Interviewer: What chemical problem does this site pose for an antibody?

Designer: It mixes exposed hydrophobic side chains with charges of both signs, so a binder has to cover a greasy patch while accommodating the acids and bases around it. The target is the calponin-homology domain of human Rho guanine nucleotide exchange factor 7. All structures and binding effects here are computed predictions, not measurements.

Interviewer: The target sequence is: MNSAEQTVTWLITLGVLESPKKTISDPEGFLQASLKDGVVLCRLLERLLPGTIEKVYPEPRSESECLSNIREFLRGCGASLRLELLFPPSQPPQHLVTTILLSASTFDANDLYQGQNFNKVLSSLVTLNKVTA

The starting Fv, numbered sequentially along each chain, is: VH: QVQLQQSGPRLVRPSQTLSLTCAISGDSISKRLNIWSWIRQSPSRGLEWLGRTYLRSGWVNDYAVSVKSRITVNPDTSRNQFTLQLNSVTPEDTALYYCARFSVRTVAFDIWGQGTLVTVSS VL: QSALTQPASVSGSPGQSITISCTGTSSEFGDGGYVSWYQQHPDKAPKVLLYEVNKRPSGVSSRFSGSKSGNTASLTISGLQAEDQADYHCSSLDDDFIVVFGGGTKLTVL

Structure prediction before any mutation:
């Protein structure tokens, strides 16, 4: 099972992505299309780190609304990193969580929306899956 | 709309404990990016940060050095509120007390309660 | 001492630009990227005006701007209006990420 298939399965298991009714022949294409509007990404971050997402267009109707959702996901990752750095817990910061949040924030919104750098998006999600498993 | 509603007595006698409550509506006290704070204001000292509570692996408290020996800030997740206790008060503790939300997203106090003027007097 | 230094009062006429300073030690400013400013009208709670030195929340006029150089942060109000008459407070995180407030500045619009 390739990285895209594993990521699709993971997101469905978490309940943030709806299970498709048909067998998926192109898992990477399906994933990019499913994530393109940013809604699933915002659900994912809120599921993993509650209280990190504030403003989501649940049924975006424009490129700008889709990009706004993707940027909200990236800002939530950045704010969670800031929390780890400025307000450390009584135990040492979790290096792995910090590393993953940095990895998830390395792509920009158009890497996902335009699809030309989707490998950055997939790599970030694969890393996030491994750490939260 | 996130709102902070304060309550508590407005007159406290010297040596007693000042107790105030801040009820949160439109937000959850348990959100990771929000830090719940108490601040007071007097003509002689201006705004003075007193302390905060926030959720990491468990609840964490930080207190201003000037009041650290007398202050407790307690979260109450079941009532979605947090409290201030300041022990052994003197007239110098007379002030307008605010609760406020400190947002990690902005690194600023973006929501304030209405304020409670507390007088410490015999 | 754990308070940032602000002038006690400043004044200006409508249409002028005024600047309010906020000065601290290196330790009081920490890395200096987390200065915030609050506007407080009489009998009202403070309201955030600027955060992270120069960023405006939604709904805050572009007449309000911020800067920082060394251990001094500045709030500038251009095109001064009567409703700008208020108290202004600065705040920062110190080296231990504890909050420090300035002493406050009363702005009078003449």
């Amino acid at each position: 099972m390739n990285s895209a298939e594993q990521t699709v399965t993971w997101l469905i298991t978490l309940g943030v992505l709806e299970s498709p009714k048909k067998t998926i022949s192109d898992p990477e294409g399906f994933l990019q299309a499913s994530l393109k509007d940013g809604v699933v990404l915002c659900r994912l971050l809120e599921r993993l780190l509650p209280g990190t997402i504030e403003k989501v267009y649940p049924e975006p109707r424009s490129e700008s609304e889709c990009l706004s959702n993707i940027r909200e996901f990236l800002r939530g990752c950045g704010a969670s990193l800031r929390l780890e750095l400025l307000f450390p817990p009584s135990q040492p910061p979790q290096h792995l969580v910090t590393t993953i949040l940095l990895s998830a924030s390395t792509f920009d919104a158009n890497d996902l929306y335009q699809g030309q750098n989707f490998n950055k998006v997939l790599s970030s999600l694969v890393t996030l899956n491994k750490v939260t498993a | 709309q996130v709102q902070l509603q304060q309550s508590g007595p407005r007159l406290v006698r010297p040596s007693q404990t000042l107790s105030l409550t801040c009820a949160i509506s439109g937000d959850s006290i348990s959100k990771r990016l929000n830090i719940w704070s108490w601040i007071r204001q007097s003509p002689s000292r201006g705004l003075e940060w007193l302390g905060r509570t926030y959720l990491r692996s468990g609840w964490v408290n930080d207190y201003a050095v000037s009041v650290k020996s007398r202050i407790t800030v307690n979260p109450d997740t079941s009532r979605n509120q947090f409290t201030l206790q300041l022990n052994s008060v003197t007239p110098e503790d007379t002030a307008l007390y605010y609760c406020a939300r400190f947002s990690v997203r902005t690194v600023a106090f973006d929501i304030w309660g209405q304020g409670t003027l507390v007088t410490v007097s015999s | 001492q754990s308070a940032l230094t602000q002038p006690a009062s400043v004044s200006g006429s409508p249409g002028q630009s005024i600047t309010i300073s906020c000065t601290g030690t290196s330790s009081e400013f920490g890395d200096g990227g987390y200065v915030s400013w609050y506007q407080q009208h009489p009998d009202k709670a403070p309201k955030v005006l600027l955060y992270e030195v120069n960023k405006r929340p939604s709904g805050v006029s572009s007449r309000f701007s911020g800067s920082k150089s060394g251990n001094t942060a500045s709030l500038t109000i251009s095109g001064l209006q009567a409703e700008d008459q208020a108290d202004y407070h600065c705040s920062s995180l110190d080296d231990d990420f504890i909050v420090v407030f300035g002493g406050g500045t009363k702005l009078t619009v003449l």

The first mutant has VH V to A at position 104 and R to L at position 105. Should I worry about binding?

Designer: Yes, it is predicted to be far worse. VH V104 rests against target R82, L83 and F87, whereas alanine keeps only the L83 packing and the backbone hydrogen bond to R82. Leucine cannot replace the salt bridges from VH R105 to target E54 and E72. Either loss could matter.

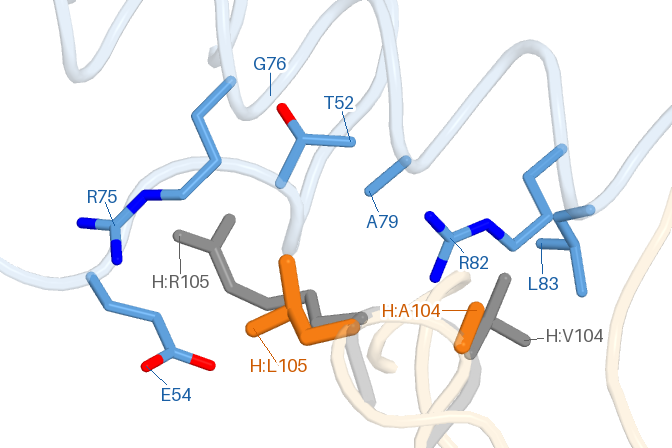
VH R to L at position 105 and V to A at 104, with old side chains gray, new ones orange, and target residues, including E54, R82 and L83, blue. These views use one predicted model apiece and draw its polar contacts as dashes; the discussion ignores those that don't recur across predictions.

Interviewer: Is VH K to L at position 31, L to A at 33 and R to V at 56 better, worse or the same?

Designer: Far worse, by prediction. In the current lead, VH K31 touches target G51, VH L33 covers target T52, A79 and L83, and VH R56 pairs with target E84. No reliable complex emerges for the mutant, so I cannot separate the effects.

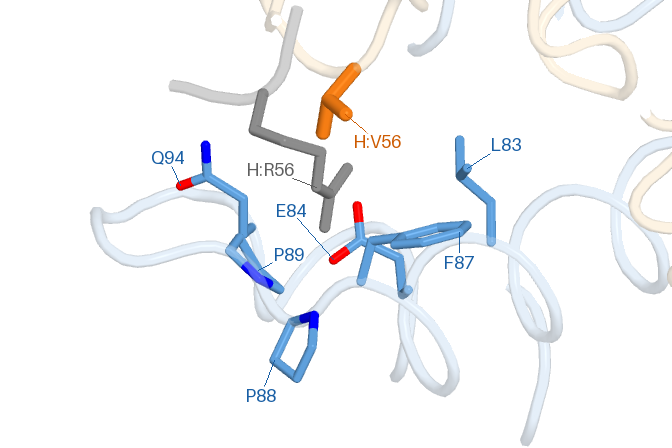
VH R to V at position 56, with target L83, E84 and F87.

Interviewer: Can VH R to W at position 56 with VL E to D at position 52 out-bind the current lead?

Designer: No, it is predicted to fall far short. The original residues form salt bridges with target E84 and R82, respectively. Tryptophan has no charge and aspartate has less reach, so both pairings may suffer, though the mutant's placement is too uncertain to tell.

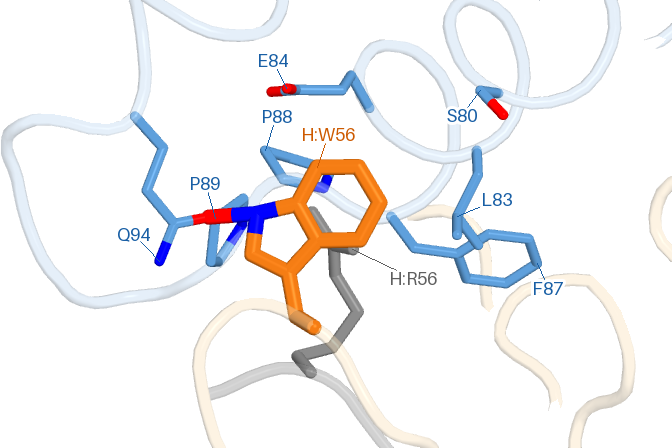
VH R to W at position 56, with target E84, F87 and P89.

Interviewer: Might VH V to W at position 104 and T to E at 106 wreck binding?

Designer: Yes, predicted binding drops sharply, with no dependable arrangement of the partners. Tryptophan may be too bulky for the valine's place against target R82, L83 and F87. VH T106 only grazes target R82, but its replacement could contribute.

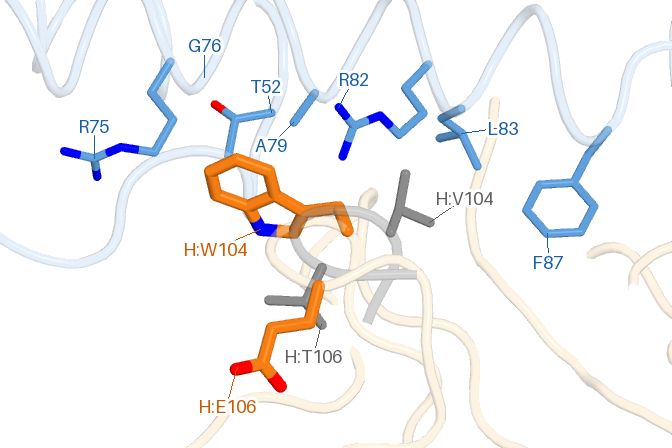
VH V to W at position 104 and T to E at 106, with target R82, L83 and F87.

Interviewer: How does VH R to E at position 105 with VL I to F at position 98 compare?

Designer: Worse, as modelled. Glutamate gains a salt bridge to target R75, but gives up those to E54 and E72 and sits near the negative E54. That repulsion plausibly offsets the gain. Neither residue at VL position 98 makes lasting contact.

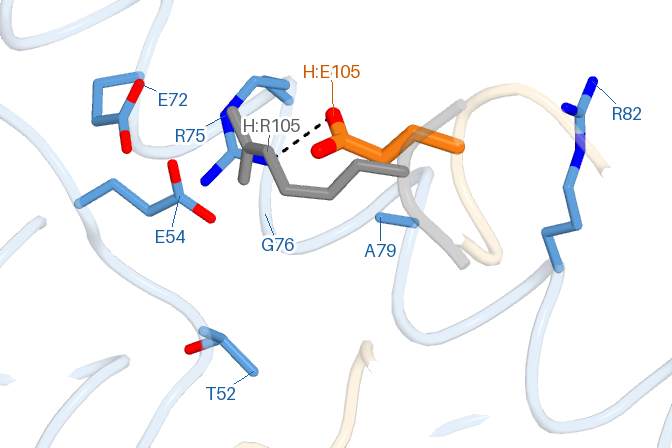
VH R to E at position 105, with target E54, E72 and R75.

Interviewer: Can VH V to D at position 104 with VL Y to Q at position 34 beat the current lead?

Designer: No, it is expected to bind far worse, and it has no trustworthy structure. Aspartate would bring charge against hydrophobic target L83 and F87, which is usually costly. Glutamine also removes the ring that lies on target L86.

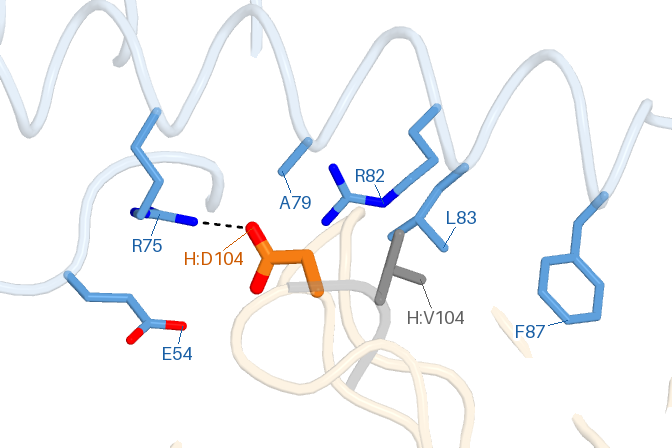
VH V to D at position 104, with target R82, L83 and F87.

Interviewer: Should I worry about VH Y to G at position 54, with VL G to N at 32 and L to F at 93?

Designer: Probably, as the prediction leans worse. Glycine loses the tyrosine's contact with target F87, and VH V104 leaves that ring too. VL position 32 stays out of contact and VL position 93 stays marginal, so reduced cover of target F87 is a reasonable suspect.

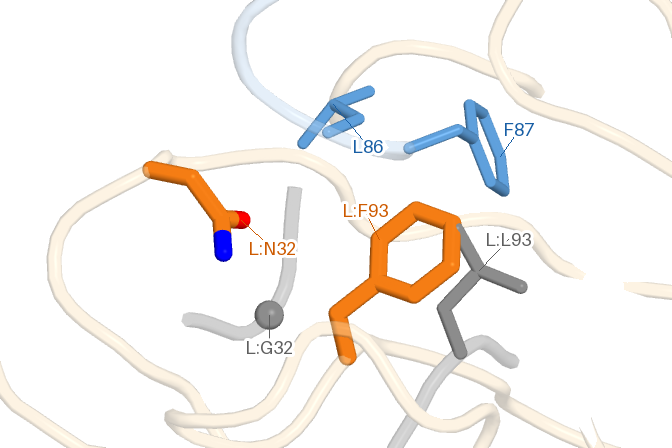
VL L to F at position 93 and G to N at 32, with target L86 and F87.

Interviewer: Is VH R to F at position 56, F to I at 102 and R to I at 105 better, worse or the same?

Designer: Far worse in the prediction, with no credible binding mode. It removes arginines that pair with target E84, E54 and E72, plus a ring against target F87. The hydrophobic replacements apparently cannot compensate.

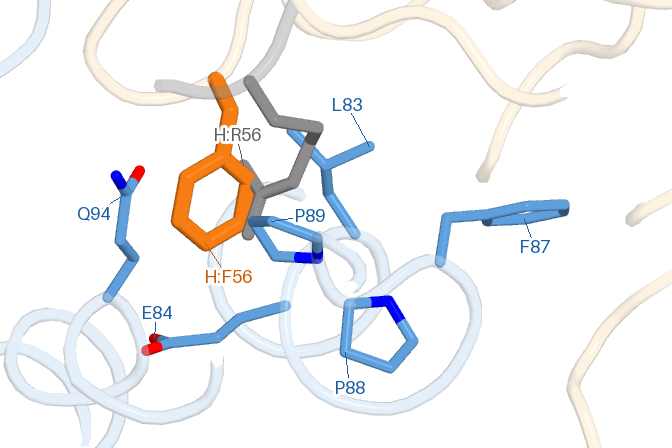
VH R to F at position 56, with target L83, E84 and F87.

Interviewer: Can VH K to T at position 31, with VL E to D at 28 and L to F at 93, out-bind the current lead?

Designer: No, it is predicted to tie, so the mutations are not kept. VL F93 meets target L86 and F87 more fully than leucine does, but VH V104 loses target F87 and VH T31 only brushes target G51. VL position 28 has no steady contact. Gains and losses may cancel.

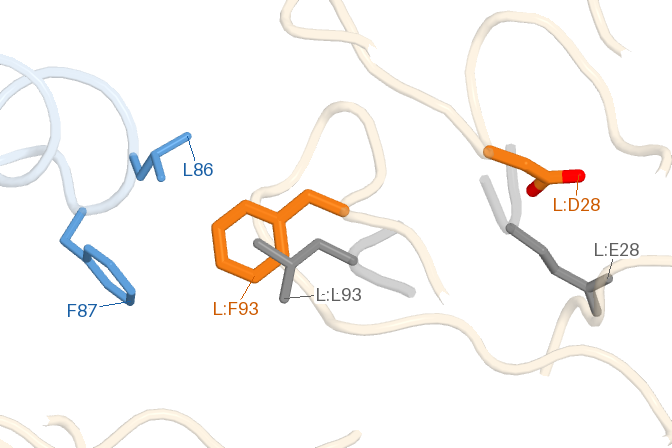
VL L to F at position 93 and E to D at 28, with target L86 and F87.

Interviewer: I'm worried about VH R to F at position 56, V to M at 104 and T to E at 106. Should I be?

Designer: No, modelled binding is about unchanged, and the current lead stays. VH F56 trades a salt bridge and a hydrogen bond for packing across target L83, E84, P88, Q91 and Q94. Flexible methionine preserves the valine's contacts, while VH E106 skims target R75. That glutamate is tolerated here, which casts suspicion on its earlier partner, VH W104.

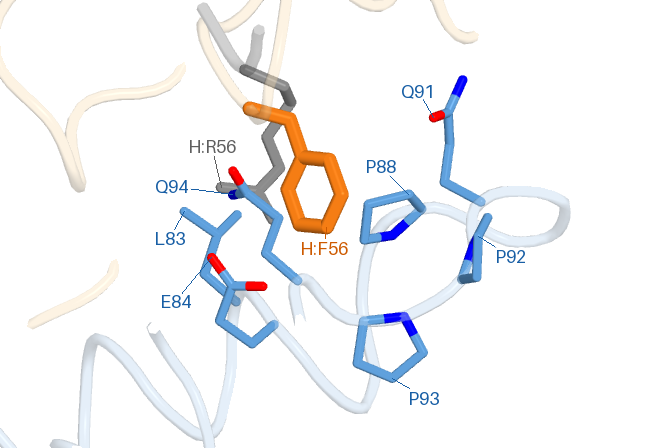
VH R to F at position 56, with target E84, P88, Q91 and Q94.

Interviewer: Where does VH R to K at position 56 with R to N at 105 stand?

Designer: It is predicted to be worse. Lysine reproduces the contacts of VH R56, including the bridge to target E84. Asparagine hydrogen-bonds to target R75 but forfeits the bridges to E54 and E72, which seems the likelier cost.

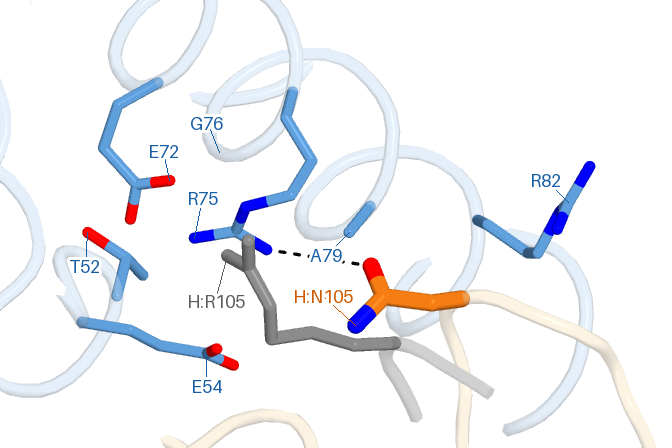
VH R to N at position 105, with target E54, E72 and R75.

Interviewer: Can VH K to T at position 31, R to W at 56 and R to N at 105 overtake the current lead?

Designer: No, its computed binding falls far behind, without a settled geometry. Three positive charges disappear, two of which pair with target acids, so poorer charge matching is a plausible cause.

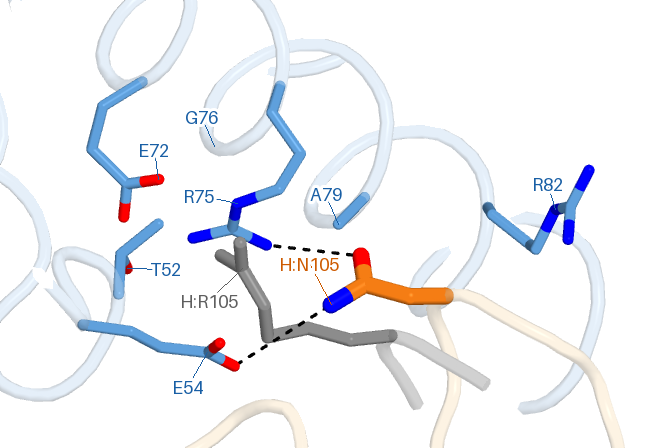
VH R to N at position 105, with target T52, E54 and E72.

Interviewer: Could VH L to I at position 33, Y to S at 54 and R to D at 105 spoil binding?

Designer: Yes, a large loss is predicted. Serine removes a ring from beside target F87, aspartate may repel target E54, and isoleucine reshapes a side chain touching target A79 and L83. These are inferences, because the new contacts are unresolved.

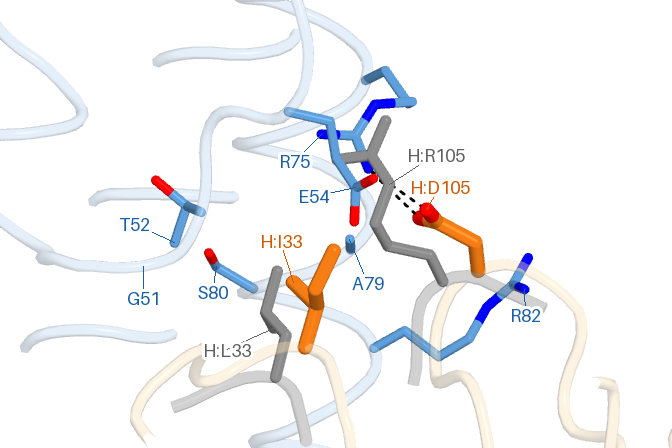
VH R to D at position 105 and L to I at 33, with target E54, R75 and A79.

Interviewer: Is VH Y to E at position 54 with R to E at 105 better, worse or the same?

Designer: Worse, by prediction. VH E54 hardly reaches target F87, where tyrosine makes good contact. VH E105 again pairs with target R75 while lying close to target E54, a conflict that may count against it.

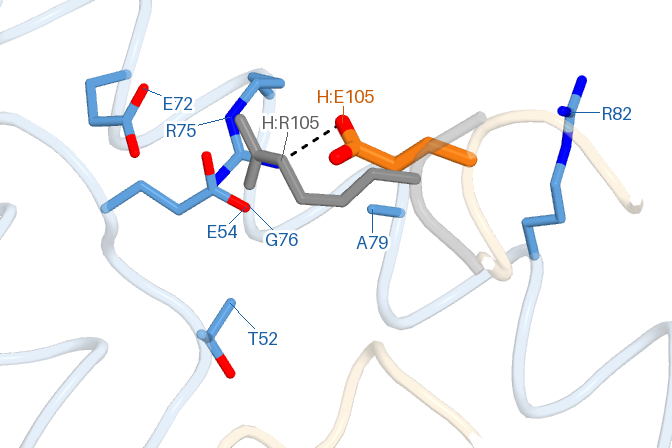
VH R to E at position 105, with target E54, R75 and A79.

Interviewer: Can VH K to R at position 31, S to R at 103 and R to E at 105 out-bind the current lead?

Designer: Yes, it is predicted to, and it becomes the current lead. VH R103 forms a salt bridge with target E54, where serine has no steady contact, and VH position 31 shifts from target G51 to that same acid. VH E105 pairs with target R75. Both target charges now have partners, which may explain why glutamate works here, although VH R103 also lies near target R75. No single mutation can take the credit.

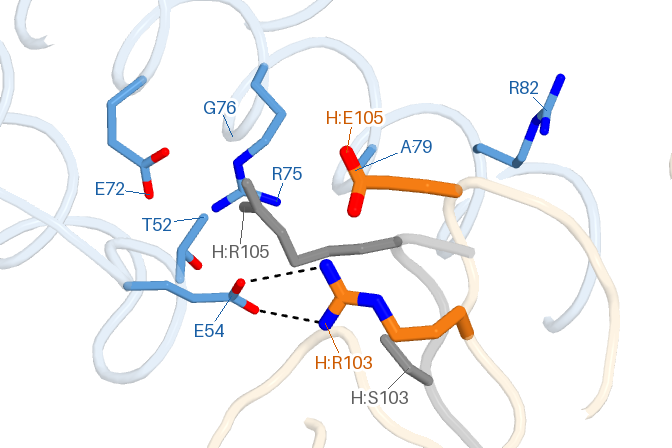
VH R to E at position 105 and S to R at 103, with target E54 and R75.

Interviewer: Should I fear VH W to L at position 36 with VL V to A at position 99?

Designer: No, predicted binding improves slightly, and both carry forward. Neither position has steady target contact before or after. VH R32 gains a hydrogen bond to the backbone of target P50, but the contacts offer no direct explanation.

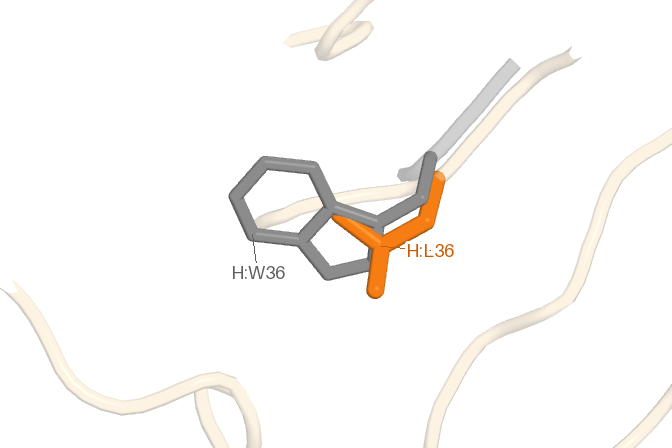
VH W to L at position 36, with no target residue close enough to draw.

Interviewer: How does VH L to S at position 33 and I to Y at 35, with VL F to M at 97, compare?

Designer: Far worse, as computed. Serine loses the leucine's packing against target A79. VH Y35 still meets target F87, and VL M97 keeps target L86 while swapping P88 for F87, but VH R52 loses its contact with that ring. Lost hydrophobic cover or crowding could be responsible.

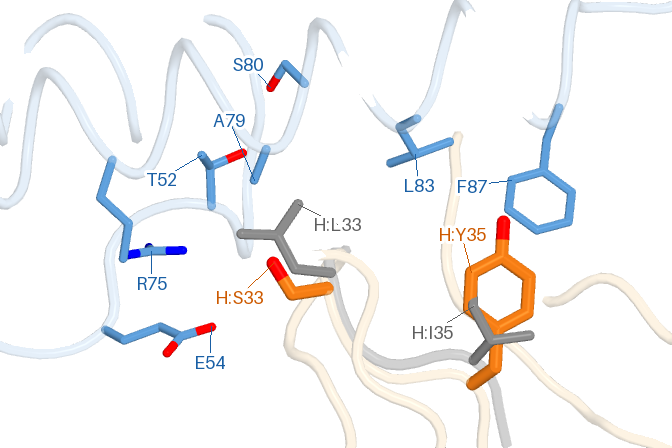
VH L to S at position 33 and I to Y at 35, with target A79, L83 and F87.

Interviewer: Can VH F to I at position 102 with VL E to Q at position 52 beat the current lead?

Designer: No, it is expected to fall short. Isoleucine still touches target F87, but neutral glutamine loses the salt bridge to target R82. That suggests the charge matters, though the smaller VH side chain may also contribute.

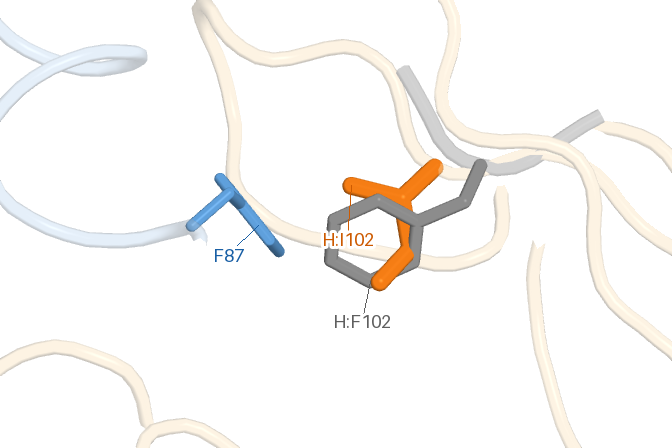
VH F to I at position 102, with target F87.

Interviewer: Might VH I to M at position 35 with VL F to S at position 97 damage binding?

Designer: No, it is predicted to enhance it, and both are kept. Methionine maintains contact with target F87. Where VL F97 lies against target L86 and P88, serine hydrogen-bonds to the L86 backbone and touches F87. Satisfying that backbone group may help, but the two mutations are not separated.

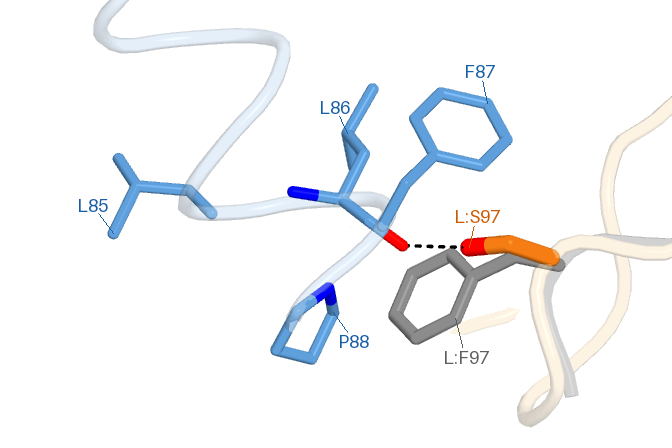
VL F to S at position 97, with target L86, F87 and P88.

Interviewer: Which design is best overall?

Designer: This last mutant, predicted to bind far better than the start, with a confidently modelled interface. It carries VH R31, M35, L36, R103 and E105, plus VL S97 and A99. Its sequence is: VH: QVQLQQSGPRLVRPSQTLSLTCAISGDSISRRLNMLSWIRQSPSRGLEWLGRTYLRSGWVNDYAVSVKSRITVNPDTSRNQFTLQLNSVTPEDTALYYCARFRVETVAFDIWGQGTLVTVSS VL: QSALTQPASVSGSPGQSITISCTGTSSEFGDGGYVSWYQQHPDKAPKVLLYEVNKRPSGVSSRFSGSKSGNTASLTISGLQAEDQADYHCSSLDDDSIAVFGGGTKLTVL

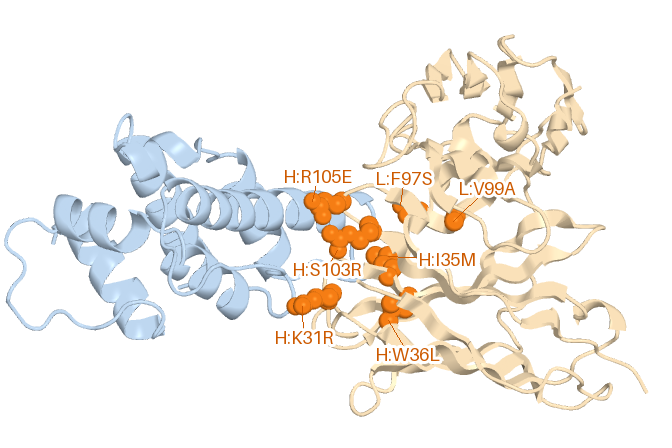
The whole final complex, with the target pale blue, the binder pale orange and side chains that differ from the start as orange spheres.

Interviewer: What does this target want from a binder?

Designer: The predictions favor close cover of its hydrophobic patch. VH M35, R52 and F102 surround target F87, VH L33 and V104 cover target L83, and VL Y34 lies on target L86, whose backbone takes a hydrogen bond from the small, polar VL S97. VH position 104 seems to suit a moderate hydrophobic side chain such as valine or methionine.

Around that patch, they favor matched charges: VH R103 with target E54, VH E105 with target R75, VL E52 with target R82, and VH R56 with target E84, although phenylalanine at VH position 56 ties in one combination. Since the mutations come in groups, the cautions are inferences. Avoid tiny, very bulky or charged residues at VH position 104, small ones at VH position 33, and loss of the ring at VH position 54. Avoid removing VH R105 unless another positive side chain takes over at target E54.